Biochemist: The target is (3R)-hydroxymyristoyl-[acyl carrier protein] dehydratase from Vibrionales.

Target sequence: MSTKRKPTVLASQVDGHSATLQLRVDHDLLDFSGHFTHFPLLPGVTQIDWAMFYGQTLLQCPAAFKGMEVIKFQEPILPDAQVTLSLVWDESKAKLQFSYTSSRDGERVSHSSGKMKLGASSD

Starting minibinder: QDYYEPKPTKQIADNEWISLLRLGNFVLVILYEEKEKDGKKVLDIDVKLYDKNGKVTDSAEAVVPLNQ

Predicted starting complex, target first:
Amino acid sequence: MSTKRKPTVLASQVDGHSATLQLRVDHDLLDFSGHFTHFPLLPGVTQIDWAMFYGQTLLQCPAAFKGMEVIKFQEPILPDAQVTLSLVWDESKAKLQFSYTSSRDGERVSHSSGKMKLGASSD
Amino acid sequence: QDYYEPKPTKQIADNEWISLLRLGNFVLVILYEEKEKDGKKVLDIDVKLYDKNGKVTDSAEAVVPLNQ
Repeated sequence: MSTKRKPTVLASQVDGHSATLQLRVDHDLLDFSGHFTHFPLLPGVTQIDWAMFYGQTLLQCPAAFKGMEVIKFQEPILPDAQVTLSLVWDESKAKLQFSYTSSRDGERVSHSSGKMKLGASSD
Repeated sequence: QDYYEPKPTKQIADNEWISLLRLGNFVLVILYEEKEKDGKKVLDIDVKLYDKNGKVTDSAEAVVPLNQ
């Protein structure tokens, strides 16, 4: 029984306020449990959770969540998929943009994206 | 507080599921509904962000095909 709640990070690159992660979405992630028995899909909450986590750990984004906007879920992320998580921290606007993409037959597939407003933790 | 739930999604009807993520004083709620559209199975996805007072502050909708 898996207790895994993070993907396998195959590669990552950080350049200033941007990060790109190549992820393998392992089929044994606990997050797939019950989501859904007949058509397993990576939960949308998991995609947002990972974007927050890597934004904090790779880009030192502030931890306090202040809102989000422009949320899109377009194509499901399936077990064992390889996807790219792209993160851009706009310090002046205090927004973390994320997108999950992949390549299918040489074409870019957009899975999900959004912007999170982040701020300093309160005392 | 964060949600403690190792099961991010709960089934609430034969064709409906809900998942939640606590984000500070907000709660992100995603409702999934399997339905038929033009003879094909689709997953209807409704995303709502609730503030500490229970008001919706952002939302999104999507329809995703399920036939593979």

Structural biologist: Every structure and binding effect here is a computed prediction, not a measurement.

Biochemist: Should I prioritize T9L when choosing binders to make?

Structural biologist: No, predicted binding falls. The binder's loop residue Thr9 rests against target His35. With leucine, no reliable binding pose emerges, perhaps because the larger side chain fits poorly.

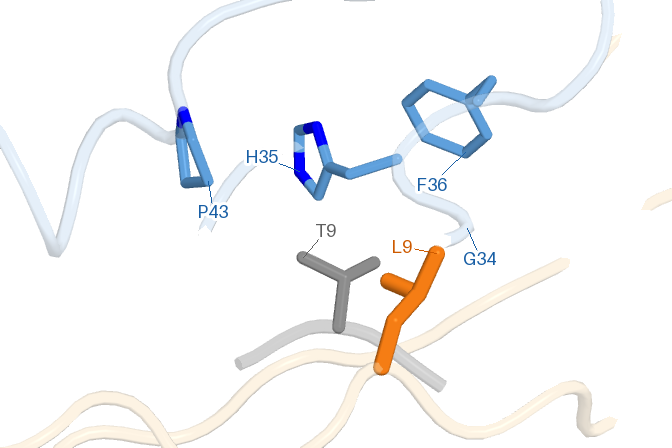
T9L near target Gly34, His35 and Phe36, with the old side chain gray, the new one orange and target residues blue. The close-ups each come from a single predicted structure, whose polar contacts are dashed; only those that persist from model to model count as bonds in the text.

Biochemist: Is combining P6T, P8Y, F26W and L28W likely to strengthen binding?

Structural biologist: No, it probably weakens it greatly, leaving the pose uncertain. Binder Phe26 normally contacts target Phe65 and Lys66, and Leu28 meets target Ile48, while the prolines hardly participate. The tryptophans may crowd that surface, but neither is tested alone.

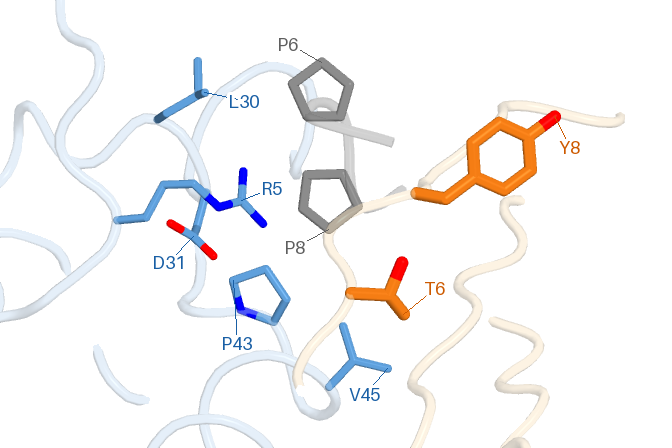
P6T and P8Y, overlaid on the earlier pose, near target Arg5, Asp31 and Val45.

Biochemist: Does the L23A, L28P and L43Y variant hold on more tightly?

Structural biologist: Seemingly not; its predicted grip loosens sharply, with no dependable pose. These strand leucines cover target Phe65, Ile48 and Phe39, respectively. Proline, lacking a backbone NH, could also disrupt the binder's sheet.

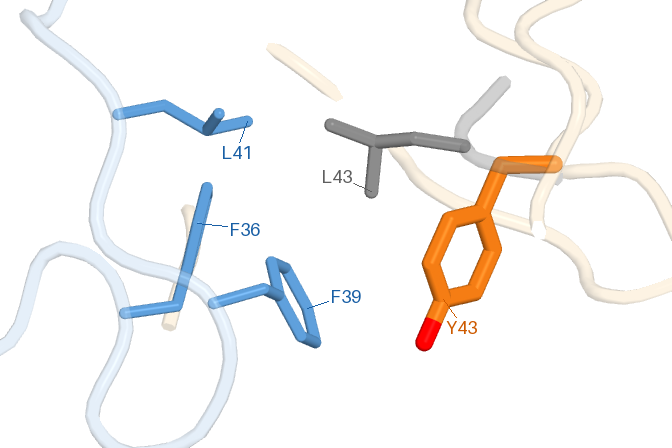
L43Y, overlaid on the earlier pose, near target Phe36, Phe39 and Leu41.

Biochemist: Is F26H with L28G, Y32H and D58W an upgrade?

Structural biologist: No, a large predicted downgrade, again without a trustworthy pose. Binder Tyr32 normally hydrogen-bonds to target His35 and the Gly44 backbone, which a shorter histidine may not reach. Glycine also removes the side chain covering target Ile48.

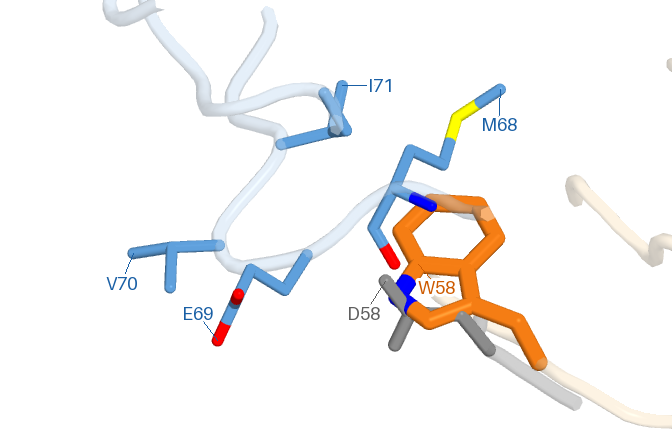
D58W near target Met68, Glu69, Val70 and Ile71.

Biochemist: Do P8A, F26Y and I30P damage the interface?

Structural biologist: Yes, binding likely suffers, and the model cannot place the binder reliably. Its Ile30 normally lies against target Gly44, Val45 and Phe73, so proline within that strand is my suspect, though not an isolated one.

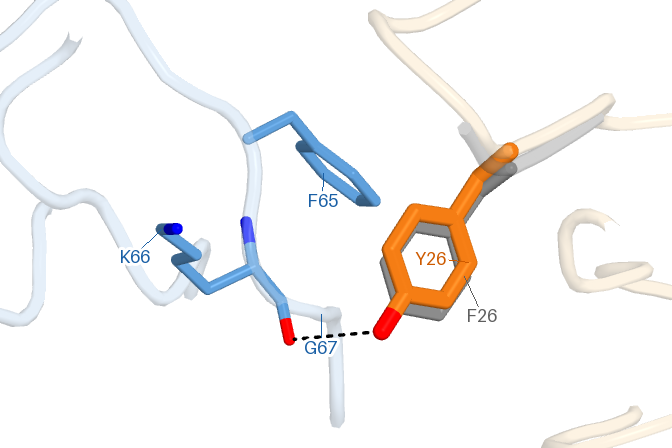
F26Y near target Phe65, Lys66 and Gly67.

Biochemist: Is binding impaired by W17Y, F26Y and D58F?

Structural biologist: Not at all; predicted binding improves greatly, making this the working design. Binder Asp58 meets only target Met68, whereas phenylalanine also reaches Glu69 and Ile71, plausibly suiting that largely hydrophobic patch. Binder Tyr26 keeps the old packing and adds a hydrogen bond to the target's Lys66 backbone. Binder Tyr17 retains target Phe36 but gives up Phe39. Individual contributions are unresolved.

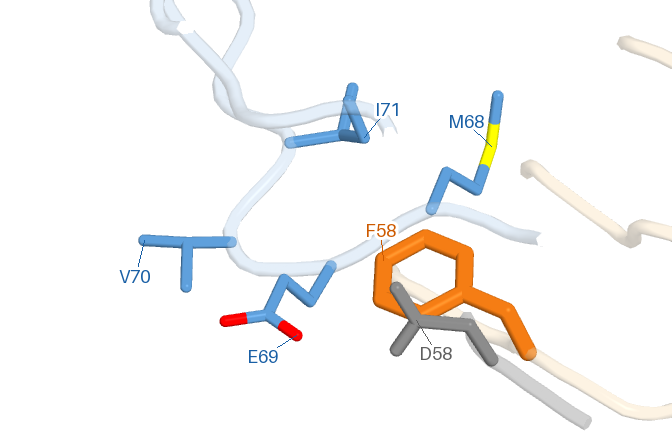
D58F near target Met68, Glu69, Val70 and Ile71.

Biochemist: Should I prioritize adding P6V?

Structural biologist: Yes, predicted binding rises, and the working design takes it. Binder Pro6 touches target Val45 and Asp49; valine keeps only Asp49. Meanwhile, binder Tyr4, Thr9 and Phe58 pick up target Met52, Gly34 and Val70, respectively, although a salt bridge to target Arg5 disappears. Replacing the rigid proline may let the first strand settle better.

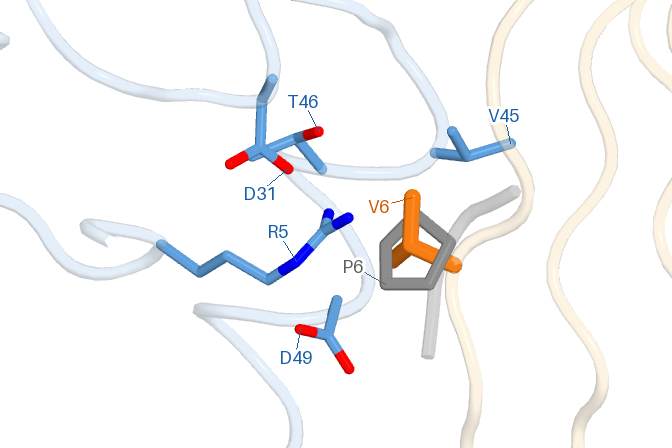
P6V near target Arg5, Val45 and Asp49.

Biochemist: Are Q11K, L20I and Y26F likely to strengthen binding?

Structural biologist: No, they probably weaken it. Binder positions 11 and 20 contribute little contact either way. Phe26 preserves the packing but lacks the hydroxyl that bonds to the target's Lys66 backbone. That may matter, though binder Tyr4 also loses contacts.

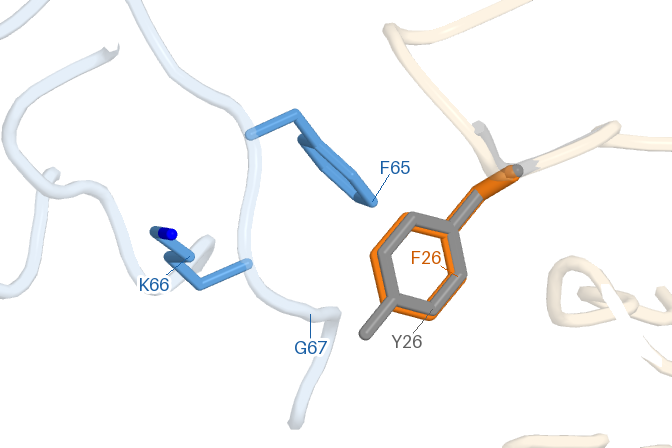
Y26F near target Phe65, Lys66 and Gly67.

Biochemist: Does the D2N variant hold on more tightly?

Structural biologist: Seemingly not; its modelled grip loosens. Binder Asp2 touches target Ala63, while asparagine finds no steady partner here, and binder Thr9 loses target Gly34. These small shifts offer no firm explanation.

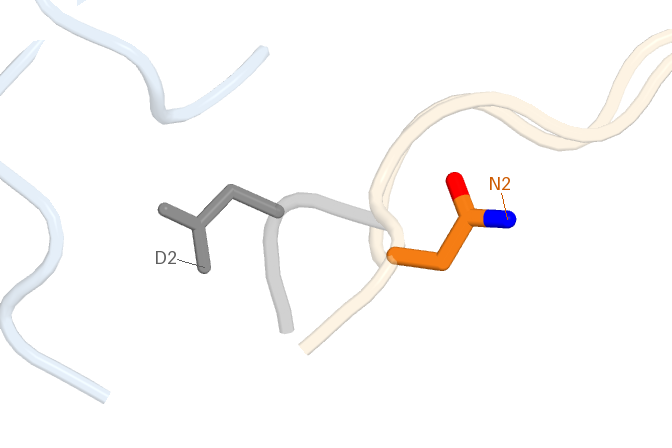
D2N, with the old binder overlaid on the new pose and no target residue close enough to draw.

Biochemist: Is Y17Q an upgrade?

Structural biologist: No, a large predicted downgrade. Glutamine still touches target Phe36 and even hydrogen-bonds to the Gly34 backbone, but binder Tyr32 loses its bond to target His35. An aromatic ring at 17 may pack better and support that neighboring interaction.

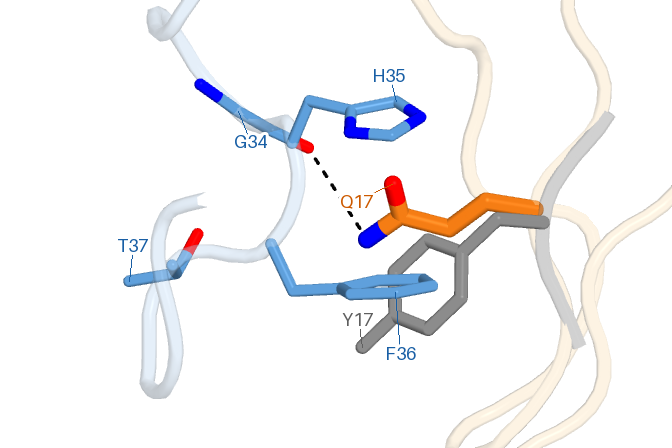
Y17Q near target Gly34, His35 and Phe36.

Biochemist: Do Y32F, E34R, F58V and A62M damage the interface?

Structural biologist: Yes, binding likely suffers badly. Binder Phe32 cannot make tyrosine's hydrogen bonds to target His35 and Gly44, and Val58 retains only target Met68. New contacts from binder Arg34 to target Phe39 and binder Met62 to target Lys72 apparently cannot compensate.

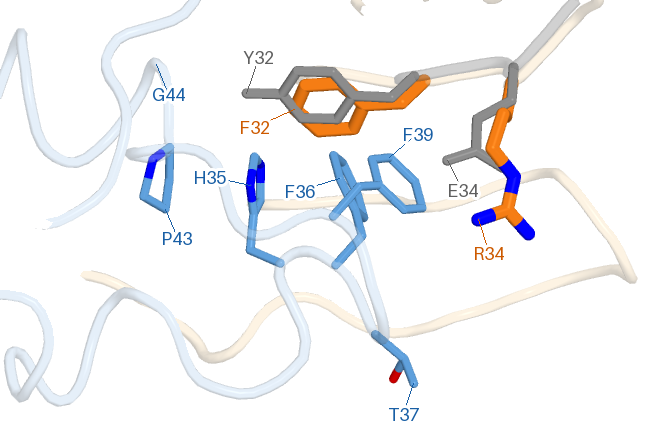
Y32F and E34R near target His35, Phe36, Phe39 and Gly44.

Biochemist: Is binding impaired by Q1L, V6L, L23V and L43I?

Structural biologist: Yes, severely in the prediction. Binder position 1 stays free, 23 and 43 keep their partners, and Leu6 adds target Val45. Binder Leu21 loses target Ile48, but the contacts hardly explain so large a drop.

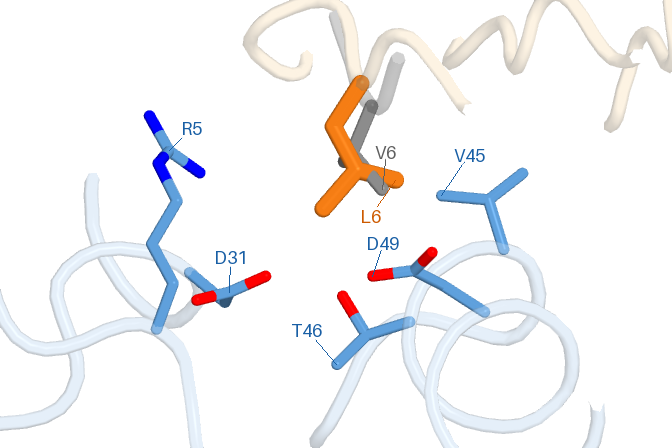
V6L near target Val45 and Asp49.

Biochemist: Should I prioritize L20I with E34M and V64G?

Structural biologist: No, predicted binding falls steeply. Binder Val64 spans target Phe73 through Pro76, whereas glycine merely grazes Gln74 and may loosen its own strand. That plausibly outweighs binder Met34 reaching target Phe36; position 20 remains peripheral.

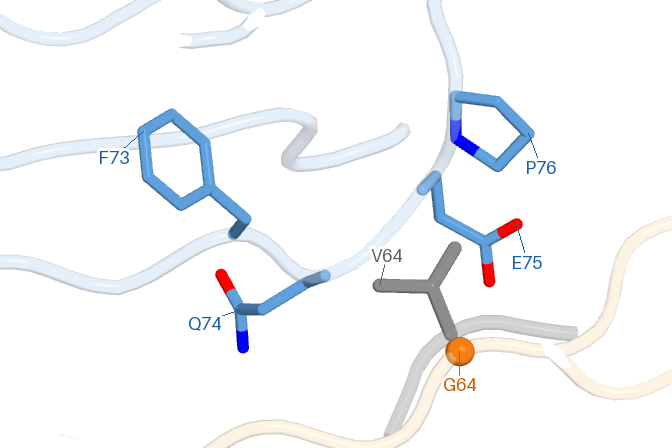
V64G near target Phe73, Gln74, Glu75 and Pro76.

Biochemist: Is L21W likely to strengthen binding?

Structural biologist: No, it probably weakens it greatly. Tryptophan meets the same target helix residues as leucine: Val45, Ile48 and Asp49. However, binder Tyr4 loses its bond to the target's Ala63 backbone and Thr9 leaves target Gly34, suggesting the bulky ring displaces the binder.

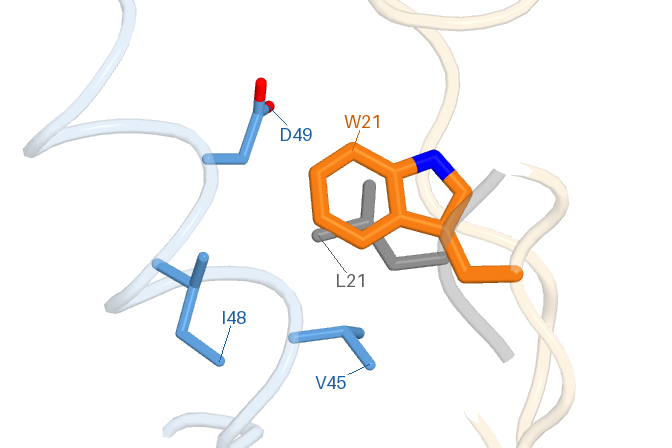
L21W near target Val45, Ile48 and Asp49.

Biochemist: Does the T9N variant hold on more tightly?

Structural biologist: Seemingly not; its predicted grip is far looser, with no convincing pose. Binder Thr9 sits against target Gly34 and His35. Since both leucine and asparagine fare poorly, threonine's compact shape may matter more than polarity alone.

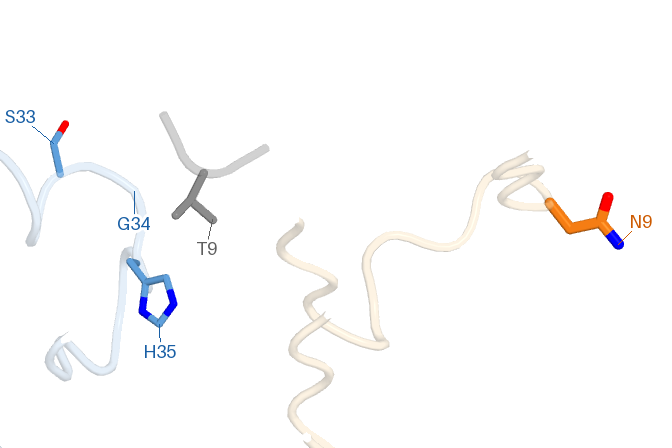
T9N, overlaid on the earlier pose, near target Ser33, Gly34 and His35.

Biochemist: Is Q1N with Y17R and L20M an upgrade?

Structural biologist: No, a predicted downgrade. Binder positions 1 and 20 remain marginal. Arg17 still touches target Phe36, but binder Tyr32 loses its bond to target His35, as with glutamine. That again hints that 17 needs a ring.

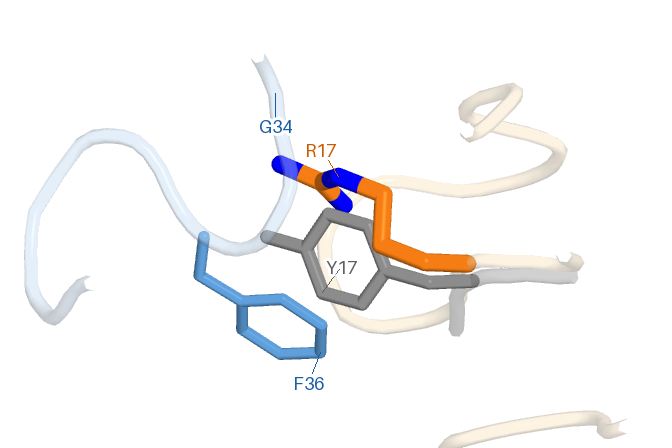
Y17R near target Gly34 and Phe36.

Biochemist: Does L28A damage the interface?

Structural biologist: Yes, binding likely suffers. In the working design, binder Leu28 lies against target Met68, which alanine scarcely reaches, and binder Phe58 also loses target Val70. The mutation probably leaves this hydrophobic patch underfilled.

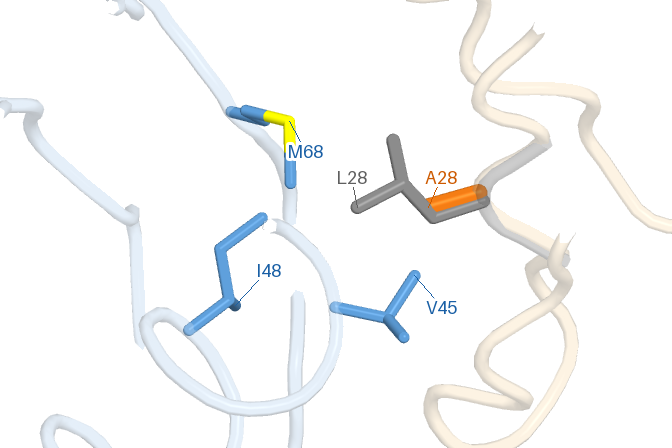
L28A near target Val45, Ile48 and Met68.

Biochemist: Is binding impaired by D2N, Y4R, N15K and L20K?

Structural biologist: Not at all; it is predicted to improve, and all four are kept. Binder Arg4 retains tyrosine's contacts with target Met52 and Gln56, gives up the Ala63 backbone bond, and adds Phe53 packing and a salt bridge to Asp49. Binder Asn2 touches target Ala63 this time, while the lysines hardly engage. The charge pairing is a plausible cause, though not isolated.

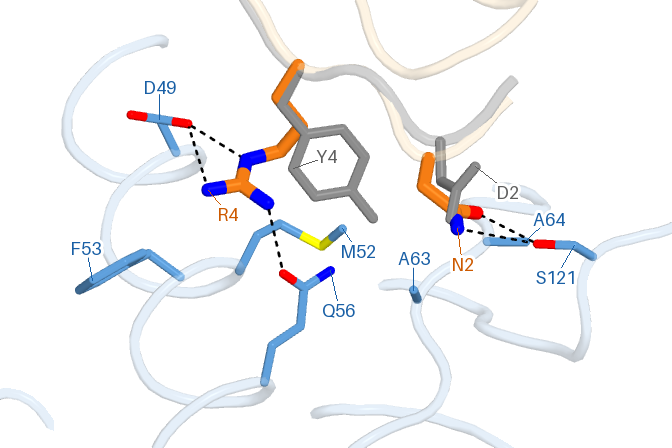
Y4R and D2N near target Asp49, Met52, Phe53, Gln56 and Ala63.

Biochemist: Which design is best overall?

Structural biologist: That last variant, whose confidently modelled interface is predicted to bind far better than the start. It carries D2N, Y4R, P6V, N15K, W17Y, L20K, F26Y and D58F.

Final sequence: QNYREVKPTKQIADKEYISKLRLGNYVLVILYEEKEKDGKKVLDIDVKLYDKNGKVTFSAEAVVPLNQ

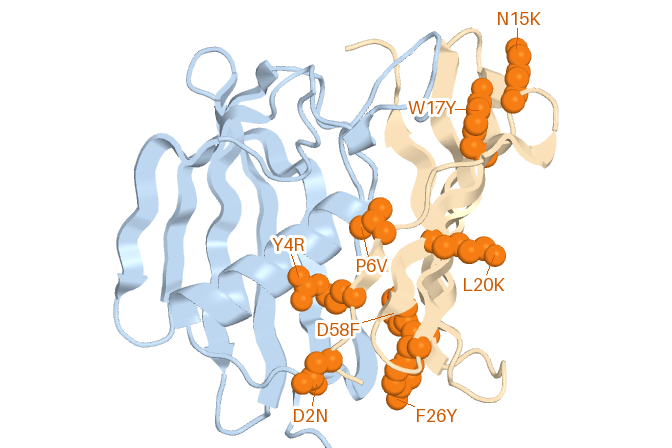
The final complex, with the target pale blue, the binder pale orange and side chains differing from the start as orange spheres.

Biochemist: What does this target want from a binder?

Structural biologist: The predictions favor a sheet presenting medium-sized hydrophobic side chains: binder Leu21, Leu23, Leu28, Ile30 and Leu49 over target Val45, Ile48, Phe65, Met68 and Phe73, with binder Val64 along target Phe73 to Pro76. Around these, they favor binder Phe58 against target Met68 and Ile71, an aromatic at 17 against target Phe36, and tyrosines at 26 and 32 for hydrogen bonds. Near the binder's N-terminus, they favor Arg4 beside target Asp49, valine at 6 and threonine at 9. Several of these preferences rest on combined mutations.

They disfavor extra bulk at 21, trimming 28, and leucine or asparagine at 9. Less directly, they argue against putting proline or glycine into the contacting strands, or removing those tyrosine hydroxyls.